Designing a minibinder for a Cytophagales uroporphyrinogen decarboxylase

A histidine stands out in this site, a polar ring on a helical surface rich in leucine, isoleucine and aromatic side chains. The target is a uroporphyrinogen decarboxylase from Cytophagales, or possibly one domain of it, and an 86-residue minibinder meets it with two helices. Every structure here comes from a model, and every effect on binding is predicted from those structures rather than measured.

Target sequence: MRAELIGYSAIIFSLLAMSQTSVWKLRVLHMISAVIYILYGSMLDAYPIVFGSCLFLLIHSWHLIKLKSSSS

Starting binder: SPPSSEEEREERRREKEELIDALLDVAAMDAYHAAATVPVVEERGDDGDEGSPSELIIARLQLLQVFIARGRIREVEEEIAEIEEQ

Predicted starting complex, target first:
């Protein structure tokens, strides 16, 4: 339960996301990073991190829904 | 006639533009996380420089990620320009 390991994990997924050439993979990986950041912010009692990460999840989800509907 | 080659070029350009949009979102989100982490480090500096080397490192890595995302955006913009030259 070490916060630093959780923070590094979120960074790793964000790096993987920006290495992708697919928008779908990029947004999904960054959503995983955002979920990990929610845990990280919660462990630090850093509410701006938690709130922002929740917003980032919503934004990524909205764009993925639009991608799925336009691909059919 | 090859209408498919014209349509394929436009589809590739549109896909690259969506990738830029996603990279811009990622860069903004990583910058937000870096900005939100800095106050946590500063609030603990009074008694606890000992308490926060990893959080400072994480904030610096988040800033580095912002610059990496900007570089990816520049690369994709160059790819779009190459498509338009065809």
């Amino acid at each position: 339960m070490r916060a630093e390991l959780i923070g590094y994990s979120a960074i790793i997924f964000s790096l993987l996301a920006m290495s992708q050439t697919s928008v779908w993979k990029l947004r999904v990986l960054h959503m995983i990073s955002a979920v990990i950041y929610i845990l990280y912010g919660s462990m630090l009692d850093a509410y701006p991190i938690v709130f922002g990460s929740c917003l980032f999840l919503l934004i990524h989800s909205w764009h993925l829904i639009k991608l799925k509907s336009s691909s059919s | 006639s090859p209408p498919s080659s014209e349509e394929e070029r436009e589809e590739r350009r549109r896909e690259k533009e969506e990738l830029i949009d996603a990279l811009l979102d990622v860069a903004a989100m990583d910058a937000y996380h870096a900005a939100a982490t800095v106050p946590v480090v500063e609030e603990r500096g009074d008694d606890g420089d000992e308490g926060s080397p990893s959080e400072l490192i994480i904030a610096r890595l988040q800033l580095l990620q912002v610059f990496i995302a900007r570089g990816r955006i520049r690369e994709v913009e160059e790819e779009i320009a190459e498509i338009e030259e065809q």

Each trial applies edits chosen by a script to the template, meaning the best design so far, and is judged against it. Target residues are always marked as such, and all others belong to the binder.

Trial 1. Q: What does Q62N/I68L do to the second helix? A: The ranking stays about the same. The shorter N62 keeps the hydrogen bond to target Y37, though it no longer lies against that ring, and L68 touches target M18 as isoleucine did. Both edits preserve the side chain's chemistry, which may explain the tie. The starting design remains the template.

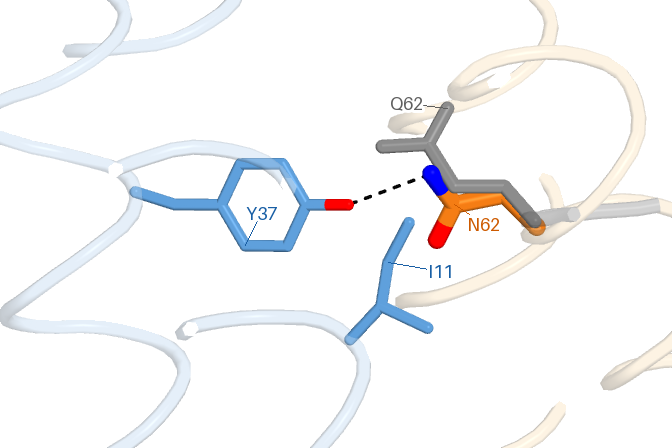
Q62N near target I11 and Y37, with the old side chain in gray, the new one in orange and target residues in blue. Each close-up shows one of several predicted models, with close polar atoms joined by dashes; only those that persist from model to model count as bonds in the text.

Trial 2. Q: How does D30E/L61V compare? A: It is computed to be roughly neutral. In the first helix, E30 keeps the aspartate's hydrogen bonds to target S14 and H30 and reaches target Y37 too. In the second, the smaller V61 holds target I11 but lets go of target Y8. A gain may be offsetting a loss, and neither edit is kept.

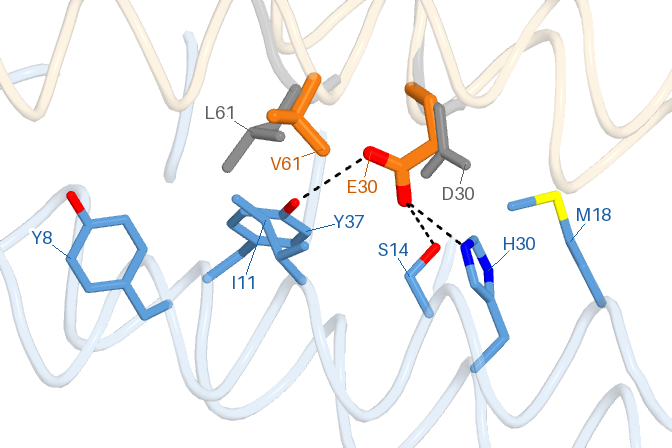
D30E/L61V among target Y8, I11, S14, H30 and Y37.

Trial 3. Q: What comes of E15H/Q65N, one edit in each helix? A: The design ranks better. E15 only grazed target V23, whereas H15 hydrogen-bonds to the backbone of target T21, in a loop. N65 keeps the glutamine's bond to the backbone of target I11 and its contact with target M18, while I68 takes over against target L15. The new loop bond or a neater fit at 65 could be responsible. Both edits enter the template.

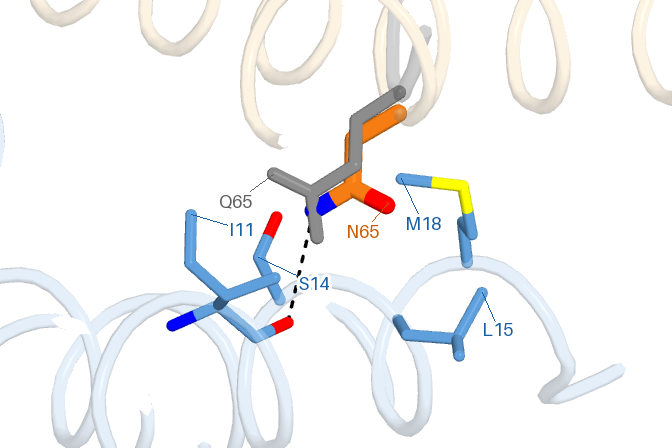
Q65N beside target I11, S14, L15 and M18.

Trial 4. Q: And T37L/I57R? A: This pair is computed to be favorable. In the first helix, position 37 trades a hydrogen bond to target Y37 for hydrophobic contact with target I49. In the second, I57 simply rested against target Y8, while R57 hydrogen-bonds to it and forms a salt bridge with target E4. Each new side chain suits its neighbor, so either may contribute, and both are carried forward.

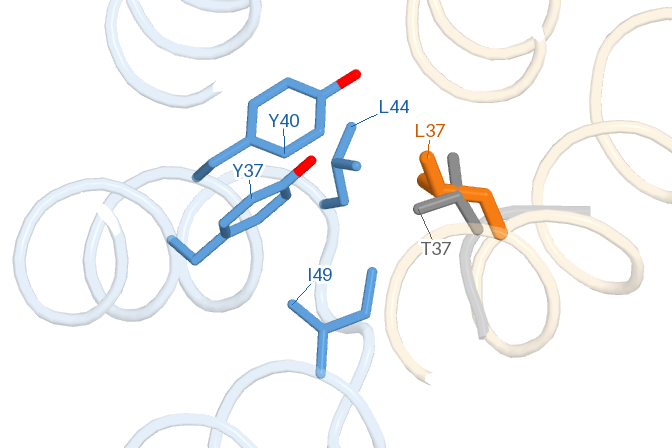
T37L with target Y37, Y40, L44 and I49.

Trial 5. Q: What happens with A36Y/I68V? A: It ranks far worse, and the template stands. A36 just brushed target I49, and the tyrosine spreads across target A46, P48 and I49. V68 retains target L15 and M18. Elsewhere, D30 loses its bond to target H30, and M29 leaves target I59 and H60. The bulky ring may be displacing the first helix, although the smaller valine could share the blame.

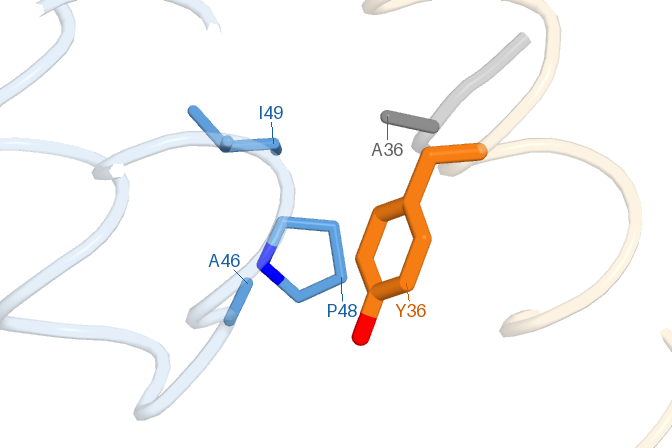
A36Y next to target A46, P48 and I49.

Trial 6. Q: How does the middle of the first helix take V26E/D30N? A: The result is computed to be strongly unfavorable, and both edits are dropped. V26 sat against target H30. Glutamate keeps that contact, touches target M18 and hydrogen-bonds to target S14, but it brings a charge into partly greasy surroundings, which is probably costly. N30 still bonds to target S14 and loses the aspartate's bond to target H30.

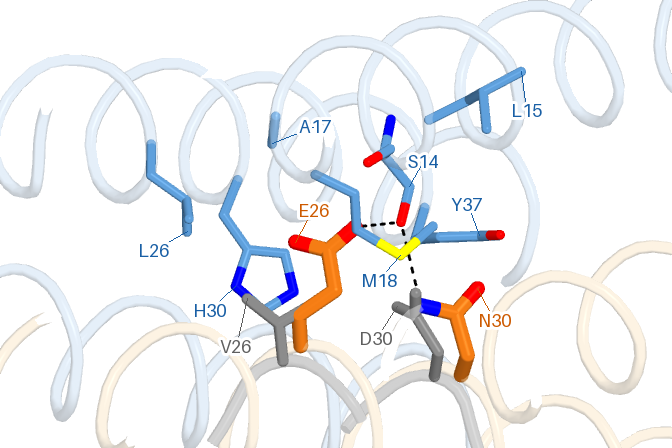
V26E/D30N around target S14, M18, L26 and H30.

Trial 7. Q: Where does H33V/R57H land? A: It ranks worse and is set aside. H33 lay against target Y37 and F56 and hydrogen-bonded to target S53, while valine keeps only the tyrosine contact. H57 hardly reaches target Y8 and forms no salt bridge with target E4. Either loss could explain the drop. M29 shifts off target I59 and H60 again, but that recurs with unrelated edits and says little about the cause.

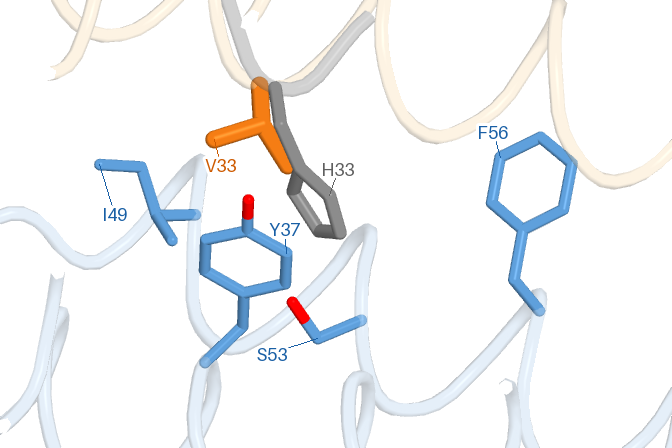
H33V with target Y37, I49, S53 and F56.

Trial 8. Q: What is the effect of R44Y/Q62N? A: The pair is computed to be unfavorable and is not kept. Position 44, in the first helix, only skims target L44 with either side chain. N62 keeps target I11 and the hydrogen bond to target Y37, but stops leaning on the ring. That also happened in the tie of trial 1, so these contacts don't clearly explain the result.

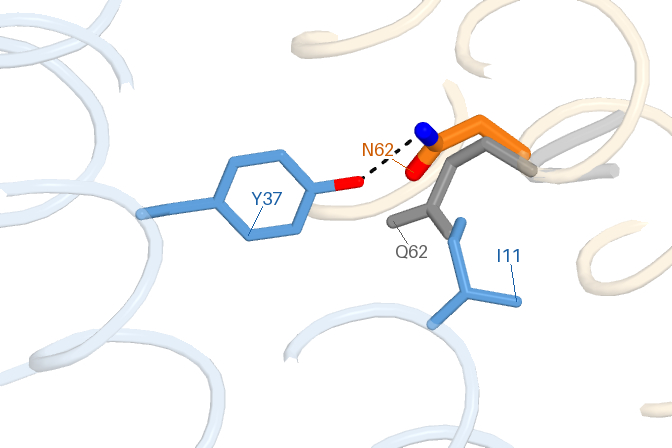
Q62N beside target I11 and Y37.

Trial 9. Q: How about E18R/N65D? A: This design ranks below the template, which stays. R18, in the first helix, settles against target L67, which glutamate only brushed. D65 gains a bond to target S14 and contact with target L15, but loses the bond to the backbone of target I11. Asparagine can donate a hydrogen bond to a backbone carbonyl and charged aspartate cannot, a plausible source of the penalty.

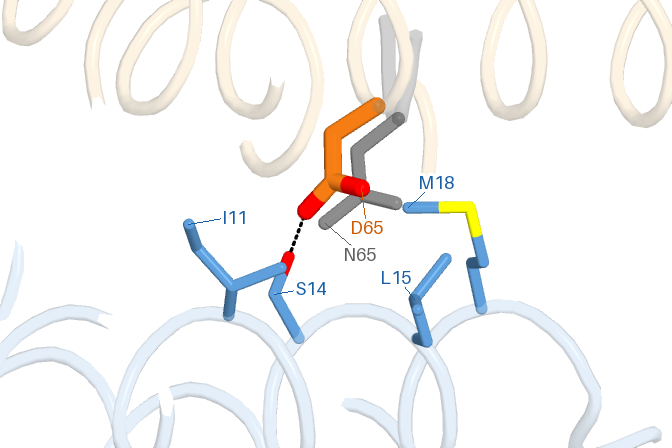
N65D among target I11, S14, L15 and M18.

Trial 10. Q: What does L23R/N65D give? A: It ranks far worse and is discarded. D65 again swaps the backbone of target I11 for target S14, and this time also leaves target M18. R23, in the first helix, keeps the leucine's contacts with target M18 and L26 and bonds to the backbone of target Q20. The steeper fall than in trial 9 suggests that this hydrophobic patch dislikes a charge, though neither trial isolates an edit.

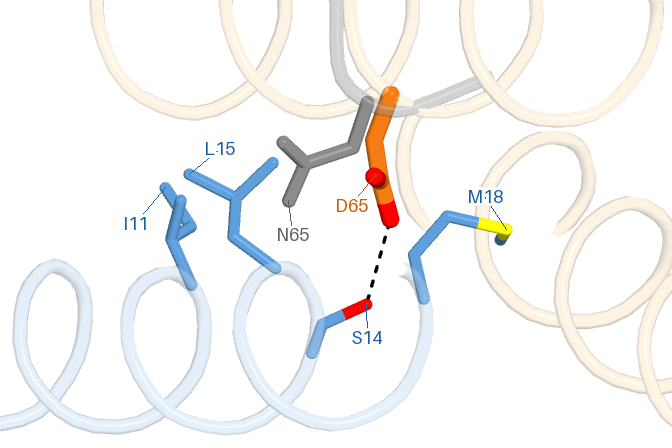
N65D with target I11, S14, L15 and M18.

Trial 11. Q: How does D30Q/R57F fare? A: It is computed to be very unfavorable, so the template holds. Q30 bonds to target S14 and Y37, but loses target H30. F57 lies against target Y8, giving up the arginine's hydrogen bond there and its salt bridge with target E4. Both edits remove a charge that had a polar partner, and the new contacts apparently do not compensate.

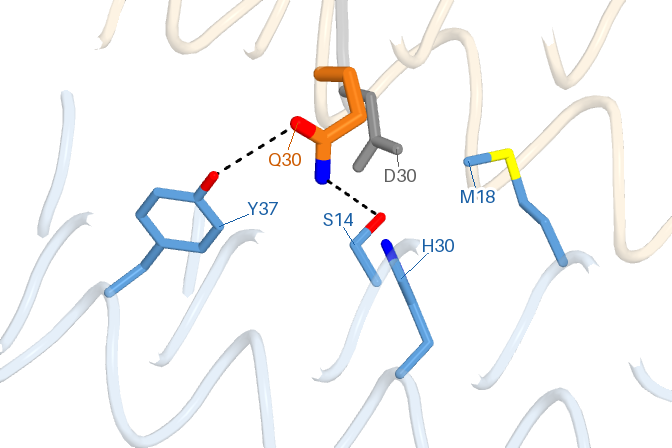
D30Q near target S14, M18, H30 and Y37.

Trial 12. Q: What follows from E18L/E55I? A: The design ranks better. Like the glutamate, L18 only grazes target V23 and L67, and I55, in the second helix, meets target L44 as E55 did. V40 and R44 now engage target L44 too, the arginine through a backbone hydrogen bond. Nonpolar side chains probably suit these hydrophobic neighbors better than acids do. Both edits join the template.

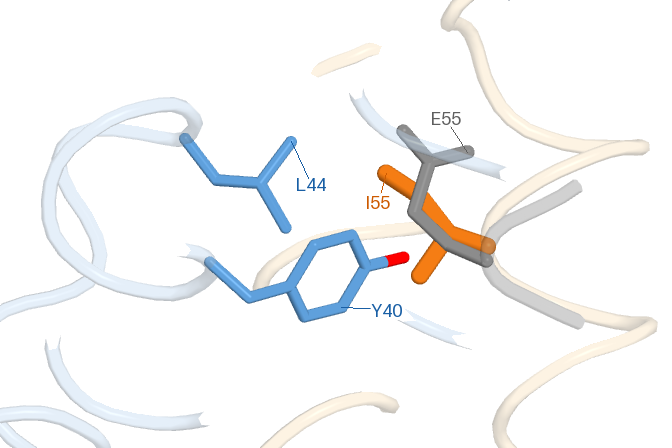
E55I beside target Y40 and L44.

Trial 13. Q: What does Y32L/L37I do to the first helix? A: It is computed to be unfavorable and is left behind. Y32 covered target P48, G52 and F56 and hydrogen-bonded to that proline's backbone, whereas leucine retains only target F56. I37 has just a faint hold on target I49, and A36 loses that residue as well. This end of the interface seems to loosen.

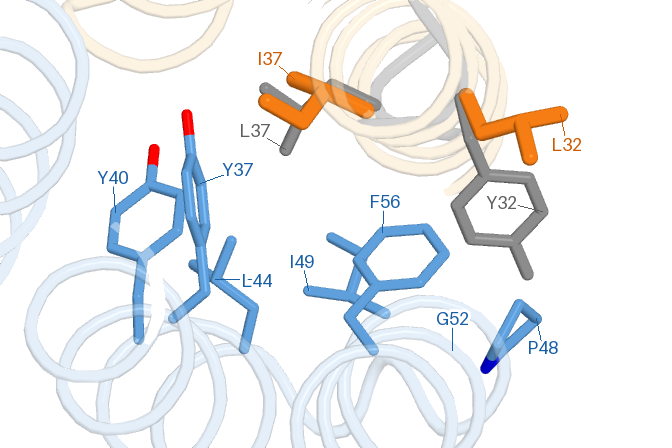
Y32L/L37I with target Y37, P48, I49, G52 and F56.

Trial 14. Q: Does D30N/A36E change the ranking? A: Yes, it ranks worse, and neither edit is adopted. As in trial 6, N30 keeps target S14 but loses target H30. Position 36 moves from target I49 to target P48, setting an acid against a nonpolar ring. Either change could be costly, and the first fits the idea that the target's histidine prefers a carboxylate partner.

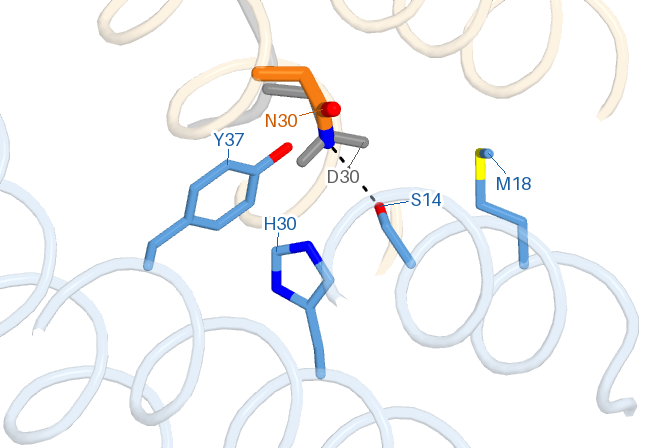
D30N near target S14, M18, H30 and Y37.

Trial 15. Q: What about D30T/Y32A? A: The edits are computed to be unfavorable, leaving the template in place. T30 stays near target S14 and H30 but forms neither of the aspartate's hydrogen bonds. A32 makes no lasting contact where tyrosine spanned target P48, G52 and F56. Both side chains look too short to do their predecessors' work.

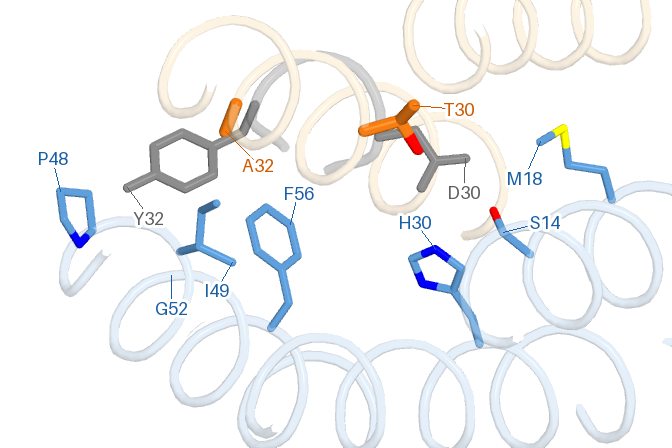
Y32A/D30T with target S14, H30, P48, G52 and F56.

Trial 16. Q: How does H33N/G51R turn out? A: It ranks worse and is not retained. N33 touches target Y37 but loses target F56 and the bond to target S53, just as valine did, so polarity alone seems no substitute for the ring. R51 reaches the backbone of target M43 from a loop where glycine had no steady contact, though replacing a flexible glycine may carry its own cost.

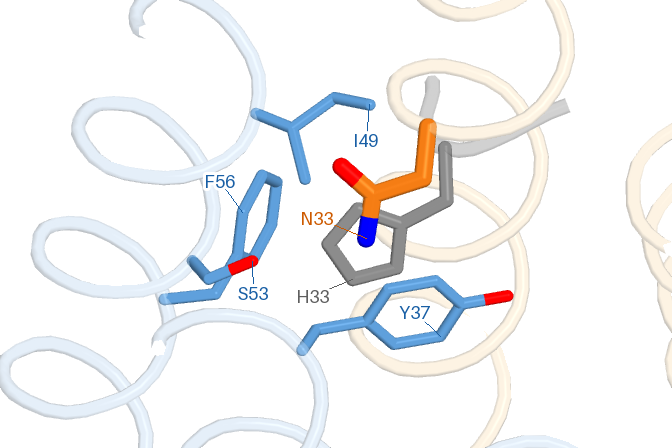
H33N among target Y37, I49, S53 and F56.

Trial 17. Q: What is the outcome of L18Y/V26L? A: The pair is computed to be unfavorable, and the template is unchanged. Y18 makes fuller contact with target L67 than leucine did, and L26 adds target A17, M18 and L26 to the valine's contact with target H30. With only gains on show, the contacts don't explain the drop. Crowding is one possibility.

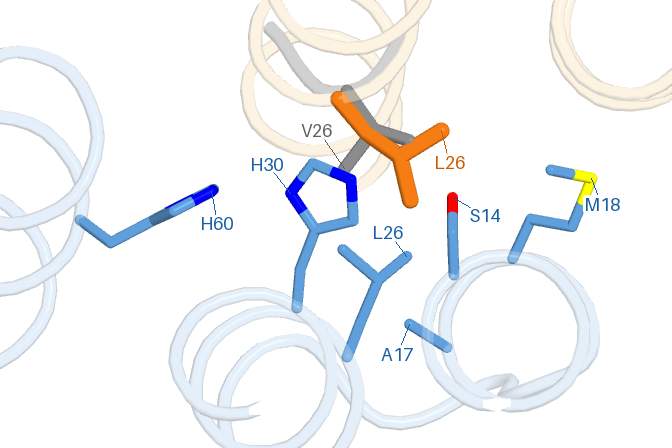
V26L with target A17, M18, L26 and H30.

Trial 18. Q: How does Y32M/I68L do? A: It ranks worse, so both edits are dropped. M32 touches target G52 but loses target P48 and F56, and it has no hydroxyl for the backbone bond. L68 only brushes target L15 and M18, where isoleucine sat firmly. Since I68L was part of the tie in trial 1, the missing tyrosine is the likelier cause.

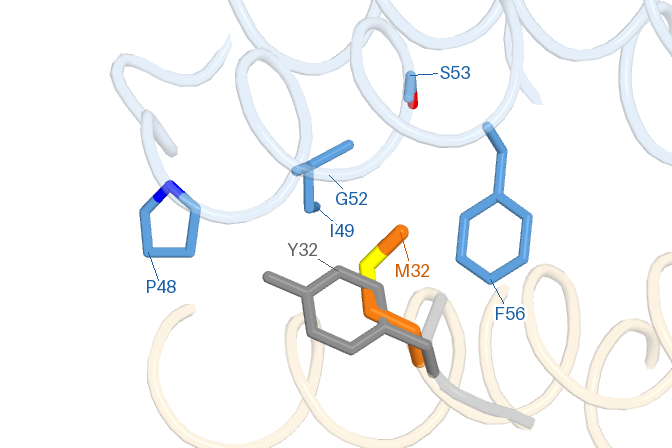
Y32M beside target P48, G52 and F56.

Trial 19. Q: What results from A22L/S54A? A: It ranks far worse and is not kept. A22 fitted against target L26 and R27, while leucine contacts target V23 and L26. Nearby, D25 loses its salt bridge with target R27, and L19 loses target T21 and V23. A54, in the second helix, touches target E4 as serine did. The larger residue at 22 may be wedging the first helix away, though the lost hydroxyl could also matter.

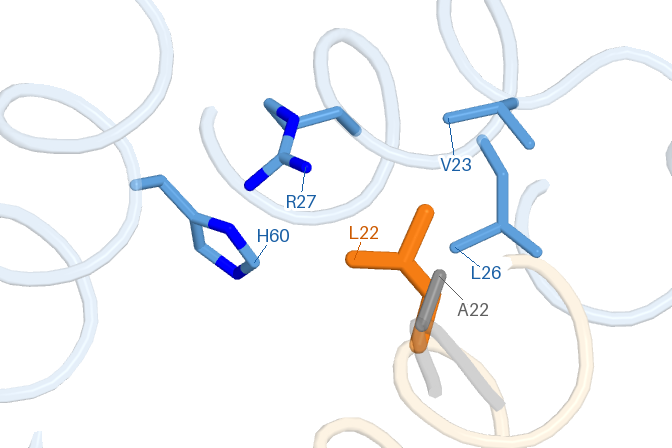
A22L with target V23, L26, R27 and H60.

The best design overall is the template from trial 12, carrying E15H/E18L/T37L/E55I/I57R/Q65N. It ranks far better than the start, and its predicted interface is confident.

Final binder: SPPSSEEEREERRRHKELLIDALLDVAAMDAYHAAALVPVVEERGDDGDEGSPSILRIARLQLLNVFIARGRIREVEEEIAEIEEQ

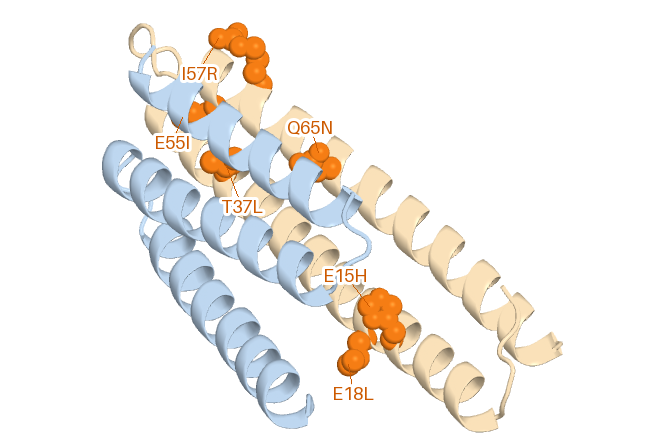
The final complex, with the target in pale blue, the binder in pale orange and side chains that differ from the start as orange spheres.

So what does this target want? Edits came in pairs, so preferences at single positions are inferences. At the center, the predictions favor an acid at 30 that bonds to both target S14 and H30, with V26 and M29 alongside. They favor rings at 32 and 33: tyrosine to span target P48, G52 and F56, and histidine to bond to target S53 between target Y37 and F56.

Further out, the predictions favor matching the local chemistry. R57 and D25 pair with the charges of target E4 and R27, while H15, N65 and R72 bond to the target's backbone and Q62 to target Y37. Hydrophobic side chains suit the rest: L23 and I68 by target M18, L37 by target I49, I55 by target L44, I58 and L61 over target Y8 and I11, and L18 at the rim.

The predictions argue against bulk in place of A22 or A36, charges at 23, 26, 36 or 65, and trading an established polar partner for extra surface. Several lower-ranked designs add contacts, so how well a side chain suits its neighbors appears to matter more than how much of the target it touches.